Scientist: The target is a putative bacterial N-acetyltransferase.

Target sequence: MTARFQDRRGRTVEVRPYRPEDRESLLQMYRTFDPAHRAQGIPPLHPLRLVEWVDLLTREGLNVVAIHAGRVVGHAVLMPERDGAYELAIFVHQDYQGAGIGARLIEAVLQVGRERGVRRVWLTVEPWNTRAIAAYRRAGFRRTAADPWEEVWELTLDAPTDQSCGS

Starting minibinder: MDALAFLENNTPLSPEEREFLSQLRRFYSLQENGDFSAENFFELRRLRHRYSNSIDSPAILEIFFEIYRRYRYGED

Predicted starting complex, target first:
Amino acid sequence: MTARFQDRRGRTVEVRPYRPEDRESLLQMYRTFDPAHRAQGIPPLHPLRLVEWVDLLTREGLNVVAIHAGRVVGHAVLMPERDGAYELAIFVHQDYQGAGIGARLIEAVLQVGRERGVRRVWLTVEPWNTRAIAAYRRAGFRRTAADPWEEVWELTLDAPTDQSCGS
Amino acid sequence: MDALAFLENNTPLSPEEREFLSQLRRFYSLQENGDFSAENFFELRRLRHRYSNSIDSPAILEIFFEIYRRYRYGED
Repeated sequence: MTARFQDRRGRTVEVRPYRPEDRESLLQMYRTFDPAHRAQGIPPLHPLRLVEWVDLLTREGLNVVAIHAGRVVGHAVLMPERDGAYELAIFVHQDYQGAGIGARLIEAVLQVGRERGVRRVWLTVEPWNTRAIAAYRRAGFRRTAADPWEEVWELTLDAPTDQSCGS
Repeated sequence: MDALAFLENNTPLSPEEREFLSQLRRFYSLQENGDFSAENFFELRRLRHRYSNSIDSPAILEIFFEIYRRYRYGED
């Protein structure tokens, strides 16, 4: 699925599933992240770990990207765990934050998840990240655990659809 | 990590908390041997999720976040 929109700065952004051709642009996006904006130690600062980390996500996860001017500017991933739950992670380059791209990435990656039979999604977020929390709440996540360092939010997705749901 | 061993031996812990600490010791050992792989980072996150409602001790969570932050900064 591909969706195009203008962000709040007037930039035309495309959100779509990751393709192998995006790999270098995705790596470049992460290489240009401001270290001060890296939440929870992700993405890794070390260049070799960054490559390993990206290759793991794109190999094992369900991935969507946000594209502006032919370049990756955002990434969302659902990473599987043993009991069938998936962890959601979302990253938007600092030059594109605050413009609605994160919410669109959430919508797109959850839709990919539904199509692939994902039932349970969880994430962690710092309690002070009120923008991200608001976006997760709008997407239907609810908080299931909290401590002073992070909150756990979870969402149950409907089963992969029969024709009445999938349209 | 001296705090991990101290906690295991000197704090009343639930069976779930003991198992969590046992797993944290494994991740700490991997990091001490230079293993900061993305795969082990995600296993650590899965461990936290699995026990998300089972840990009452703030000290255990502080140890978890210390190990977690080492993945964040890549080794200190």

Colleague: All structures and binding effects here are computed predictions, not experimental measurements.

Scientist: Summarise the binding consequence of the variant with Arg45 to Lys, Phe65 to His and Arg72 to Leu.

Colleague: Enhanced binding is predicted, and this variant becomes the parent. The starting design has no reliable placement on the target. Now Lys45, in the binder's third helix, forms a salt bridge with target Glu87. In the fourth helix, His65 rests against target Trp149 and Glu150, while Leu72 meets target Ile42 and makes a backbone-to-backbone hydrogen bond with target Leu45. The changes arrive together, so none can take the credit alone.

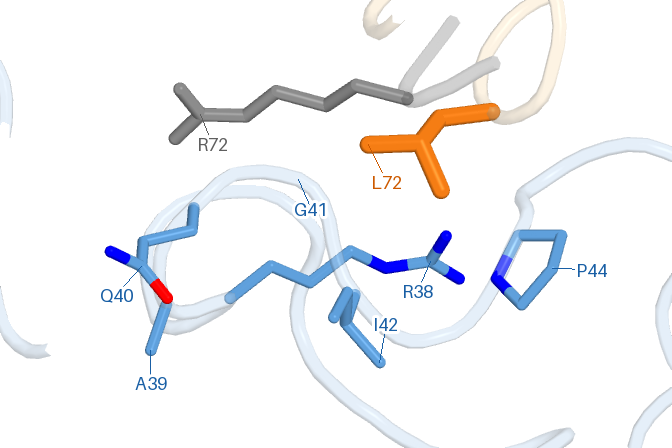
Arg72 to Leu near target Ile42 and Pro44, with the old side chain gray, the new one orange and target residues blue. The close-ups each come from a single predicted structure, whose polar contacts are dashed; a bond that most other predictions lack is treated as absent in the text.

Scientist: Do Ala38 to Met, Glu43 to Gln and Arg70 to Tyr make this a weaker binder?

Colleague: Not weaker, just about equivalent in the prediction, so the parent stays. In the third helix, Met38 keeps alanine's contacts with target Glu52 and Trp53, trading the one with Leu56 for a hydrogen bond from its backbone to Glu52. Neutral Gln43 gives up a salt bridge with target Arg82. In the fourth helix, position 70 still bonds to target Arg49 through its backbone, which needs no particular side chain. Small gains and losses may cancel.

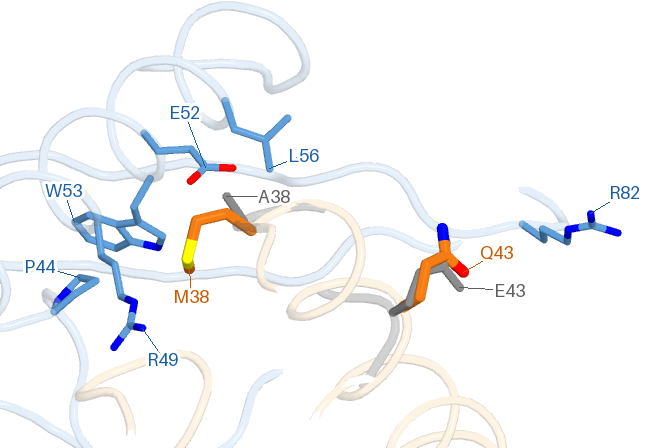
Ala38 to Met and Glu43 to Gln, with target Glu52, Trp53, Leu56 and Arg82.

Scientist: Would Asp76 to Asn be a gain or a loss for binding?

Colleague: Neither one is expected, and Asp76 stays. Neither side chain makes a lasting target contact from the binder's tail, so removing the charge probably has little to act on.

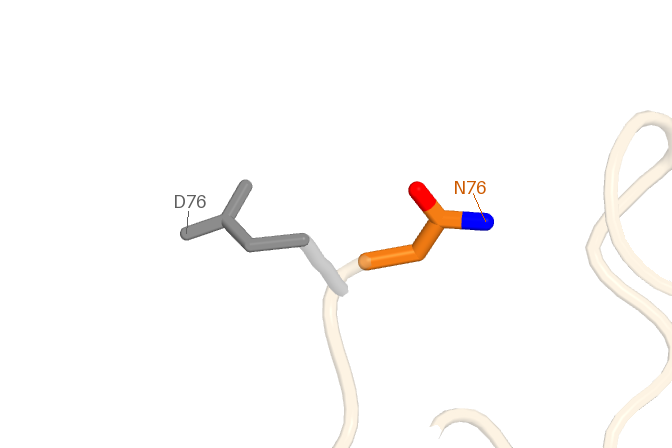
Asp76 to Asn, with the old binder laid onto the new pose and no target residue close enough to draw.

Scientist: Summarise the effect of Ala38 to Val, Glu39 to Asp and Arg70 to Lys.

Colleague: Reduced binding is predicted, so we keep the parent. Val38 retains target Glu52 and Trp53 but loses Leu56, and the shorter Asp39 only grazes that leucine, which Glu39 lies against. Lys70 loses the backbone bond to target Arg49. Poorer coverage of Leu56 may contribute, and valine and aspartate both suit helices less well, but no single change can be blamed.

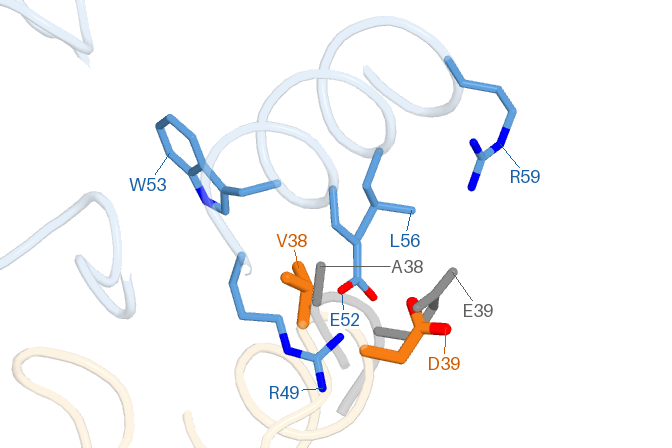
Ala38 to Val and Glu39 to Asp, with target Glu52, Trp53, Leu56 and Arg59.

Scientist: Might Leu72 to Tyr weaken binding?

Colleague: It is modelled as about equivalent, and Leu72 stays. The ring sits against target Gly41 instead of Ile42, while the backbone bond to target Leu45 survives. That shared bond may matter more than the side chain's exact shape.

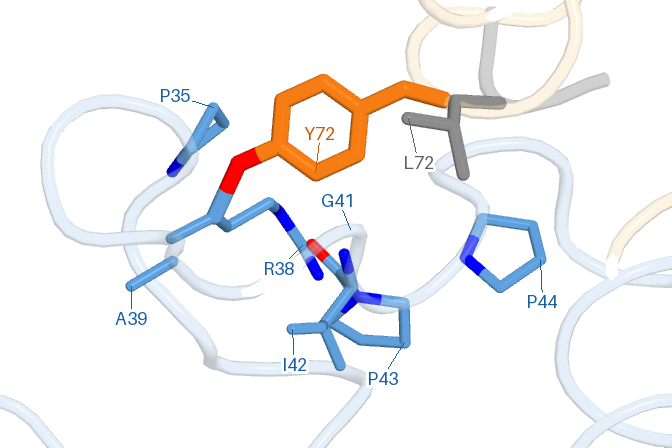
Leu72 to Tyr beside target Gly41, Ile42 and Pro44.

Scientist: Is Lys45 to His a gain or a loss?

Colleague: A predicted loss, so Lys45 remains. Lysine lies along target Glu87 and pairs with its charge, whereas with histidine the binder has no dependable pose. Histidine is shorter and mostly neutral, so it probably cannot replace that salt bridge. Charge may not be everything, since the starting design has arginine here and is also poorly placed, though it differs elsewhere too.

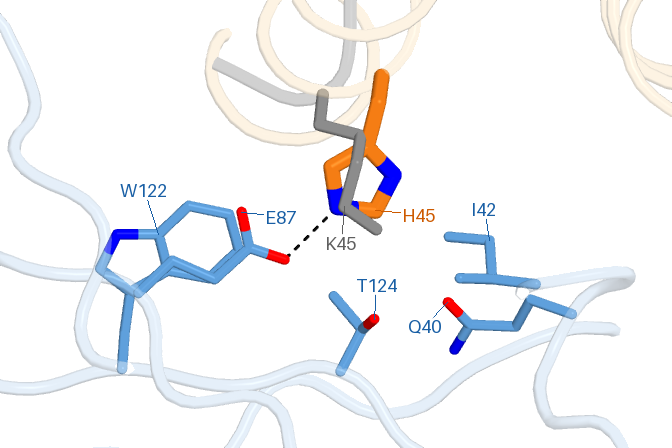
Lys45 to His, with target Glu87 and Trp122.

Scientist: What is the consequence of Phe36 to Glu, Asn53 to Val and Glu62 to Phe?

Colleague: Reduced binding, by the prediction, and the parent is unchanged. Binder loop position 36 still touches target Arg49, and fourth-helix position 62 still touches target Trp149. The clearest difference is in another binder loop, where Asn53 hydrogen-bonds to the backbone of target Thr144. Valine has no polar group for that and merely brushes Thr144 and Ala145. The lost bond is a plausible cause, but this variant does not isolate it.

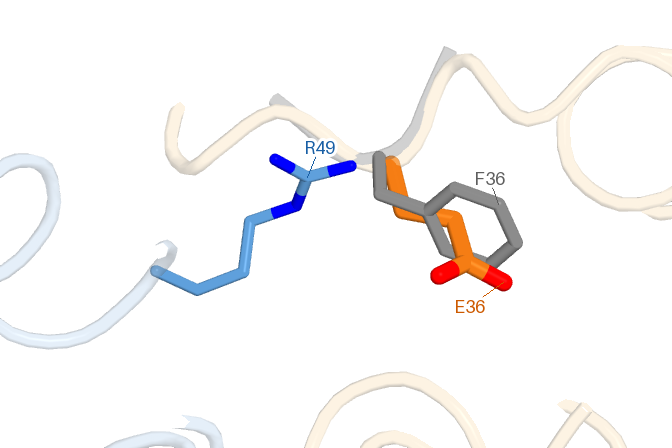
Phe36 to Glu beside target Arg49.

Scientist: Can you tell me whether Tyr68 to Lys makes a weaker binder?

Colleague: Not weaker; much stronger, in fact, according to the prediction, and this is the new parent. Tyr68, in the fourth helix, only skims target Gln40. Lysine forms a salt bridge with target Glu150. The likely benefit is that a nearly idle ring gives way to a long, positive side chain that can reach an acidic partner.

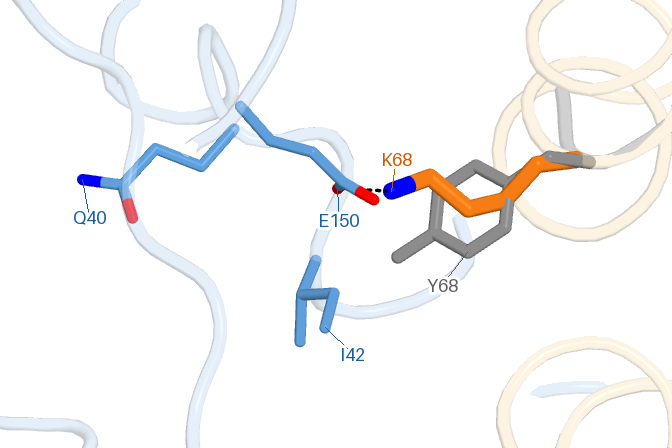
Tyr68 to Lys, with target Gln40, Ile42 and Glu150.

Scientist: On this parent, would Asp76 to Asn be a gain or a loss?

Colleague: Neither, as computed, so Asp76 stays. Aspartate has no stable contact here and asparagine just brushes target Arg49. The backbone of binder Gly74 picks up a hydrogen bond to that arginine, apparently to little effect.

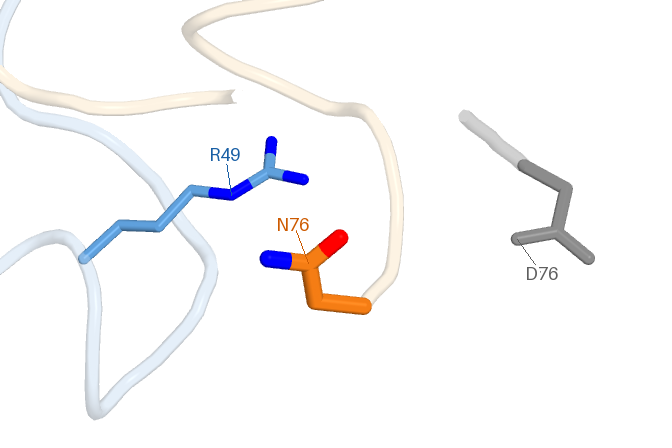
Asp76 to Asn near target Arg49, with the old binder laid onto the new pose.

Scientist: Summarise what Phe42 to Tyr does to binding.

Colleague: Essentially unaltered binding is predicted, and we keep Phe42. From the third helix, either ring covers a hydrophobic patch of target Trp53, Leu56, Leu57 and Met79. Tyrosine adds a hydrogen bond to Trp53, but its hydroxyl must presumably shed water to make it, which could offset the benefit.

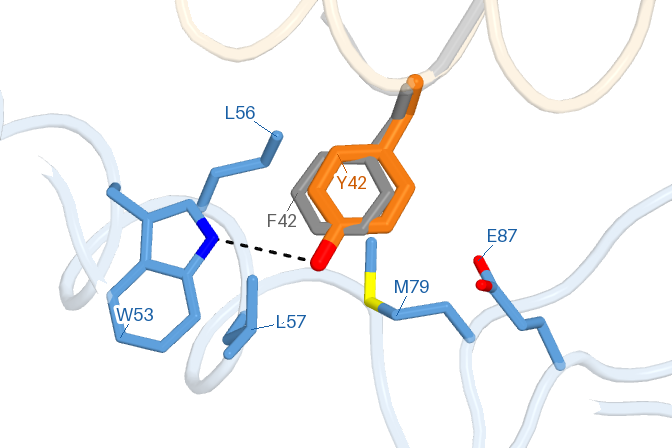
Phe42 to Tyr against target Trp53, Leu56, Leu57 and Met79.

Scientist: I wonder whether Arg46 to Ala weakens binding.

Colleague: The prediction is about equivalent, so Arg46 stays. This third-helix arginine hydrogen-bonds to the backbone of target Pro80 and lies against Glu81. Alanine keeps only the Glu81 contact. Meanwhile, binder Glu43 gains a salt bridge with target Arg82 and binder His49 a hydrogen bond to target Trp122, which may compensate.

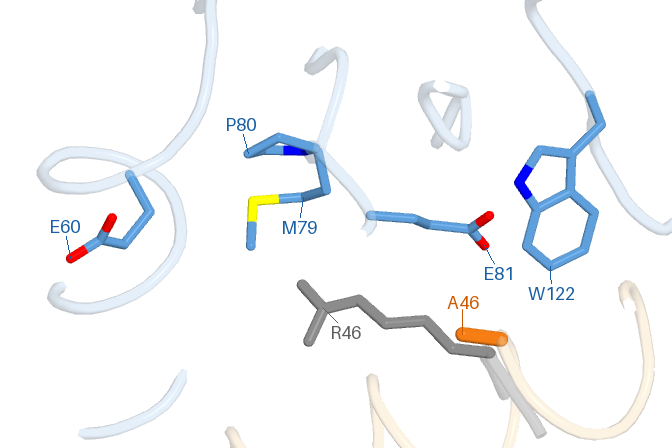
Arg46 to Ala, with target Pro80 and Glu81.

Scientist: Would Pro58 to Ile be a gain or a loss?

Colleague: A large predicted gain, and it becomes the parent. Pro58, early in the fourth helix, hardly reaches target Trp149, while isoleucine nestles against target Pro148. Farther along, binder Tyr71 gains contacts with target Pro44 and Arg49, and the Gly74 backbone bonds to Arg49, although binder Phe36 loses touch with it. I infer both a better nonpolar fit locally and a reseating of the helix.

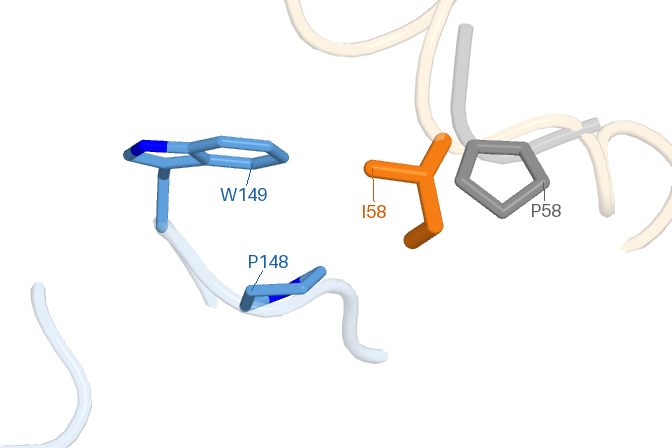
Pro58 to Ile beside target Pro148 and Trp149.

Scientist: Summarise the consequence of His65 to Phe.

Colleague: Binding is expected to be about unaltered, and His65 stays. Both rings lie against target Asp147, Trp149 and Glu150. Phenylalanine loses histidine's hydrogen bond to Asp147, while binder Ile58 gains contact with Trp149. This restores the starting residue, so histidine seems dispensable, at least in this parent.

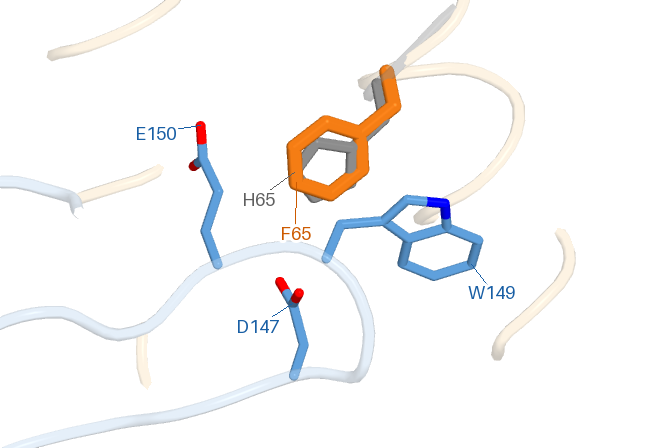
His65 to Phe, with target Asp147, Trp149 and Glu150.

Scientist: Does Phe42 to Val make a weaker binder?

Colleague: Not weaker, roughly equivalent in the model, and Phe42 is kept. Valine loses target Trp53 and Leu57 and only grazes Leu56 and Met79. The contacts don't explain why so much lost packing costs so little.

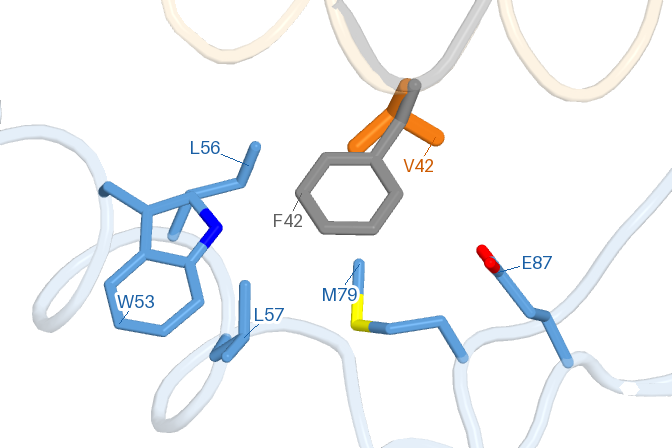
Phe42 to Val, with target Trp53, Leu56, Leu57 and Met79.

Scientist: And Ala38 to Asn, gain or loss?

Colleague: A large predicted loss, so Ala38 remains. Alanine fits against target Glu52, Trp53 and Leu56, with its backbone bonded to Glu52. Asparagine keeps only Trp53 and bonds to the backbone of target Arg49 instead. The binder's Phe36 backbone also gains a bond to Arg49, but binder Tyr71 loses target Pro44 and Arg49, and binder Leu72 loses Pro44. Size alone seems an unlikely cause, since the variant containing methionine holds up. The polar amide may favor an arrangement that unsettles the fourth helix.

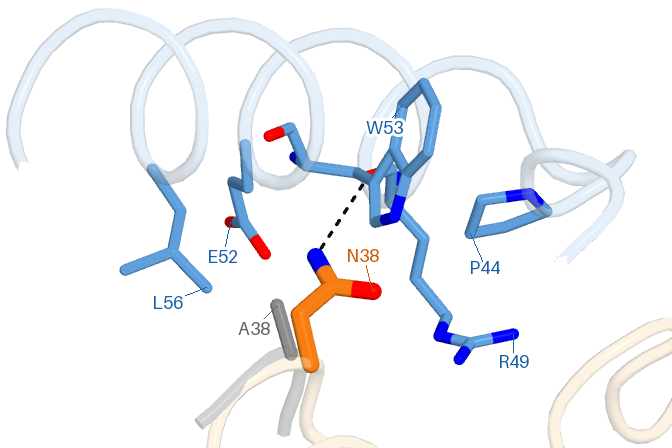
Ala38 to Asn, with target Pro44, Arg49, Glu52, Trp53 and Leu56.

Scientist: Summarise the effect of Ser37 to Thr.

Colleague: Practically unaltered binding is predicted, and Ser37 stays. Either residue in this binder loop only skims target Glu52, so the extra methyl probably has little to meet.

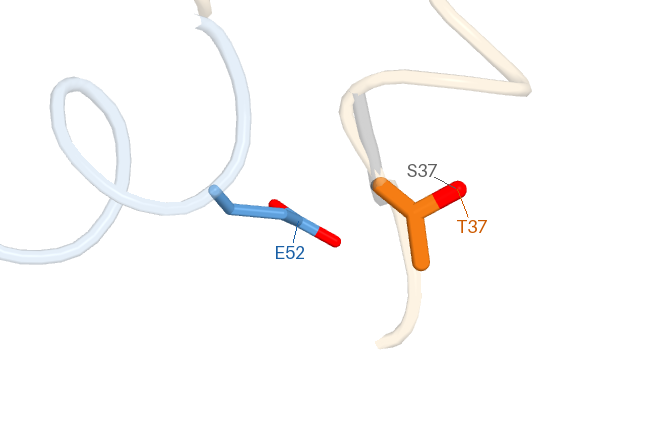
Ser37 to Thr near target Glu52.

Scientist: Which design is best overall?

Colleague: The one carrying Arg45 to Lys, Pro58 to Ile, Phe65 to His, Tyr68 to Lys and Arg72 to Leu. It is predicted to bind far better than the start, with a confidently modelled interface.

Final sequence: MDALAFLENNTPLSPEEREFLSQLRRFYSLQENGDFSAENFFELKRLRHRYSNSIDSIAILEIFHEIKRRYLYGED

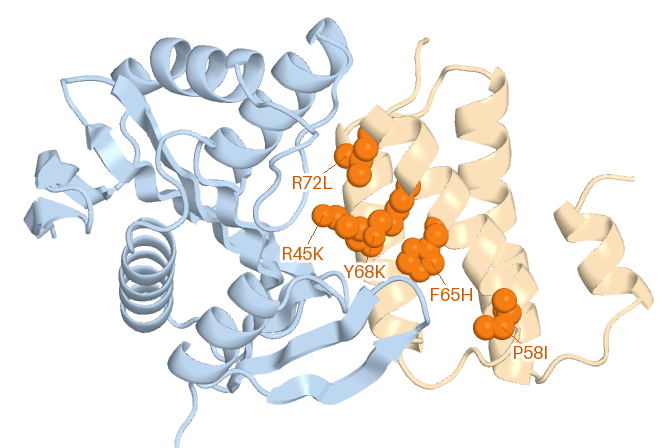
The whole final complex, with the target pale blue, the binder pale orange and side chains that differ from the start as orange spheres.

Scientist: What does this target want from a binder?

Colleague: The predictions favor a binder whose third and fourth helices carry the interface. They favor lysines at binder positions 45 and 68, reaching target Glu87 and Glu150, a nonpolar isoleucine at 58 against target Pro148, and alanine at 38 against target Glu52, Trp53 and Leu56. Binder Tyr71 and Leu72 appear to secure the other end of the fourth helix around target Pro44. Binder Glu39, by target Leu56 and Arg59, and Asn53, bonded to the target Thr144 backbone, seem worth keeping, though neither is changed alone.

There is predicted latitude for phenylalanine, tyrosine or valine at binder position 42, arginine or alanine at 46, either tested ring at 65, and leucine or tyrosine at 72. The predictions disfavor asparagine at 38, histidine at 45, and a return to proline at 58 or tyrosine at 68. They also give no reason to chase an extra hydrogen bond for its own sake, least of all at the expense of packing elsewhere.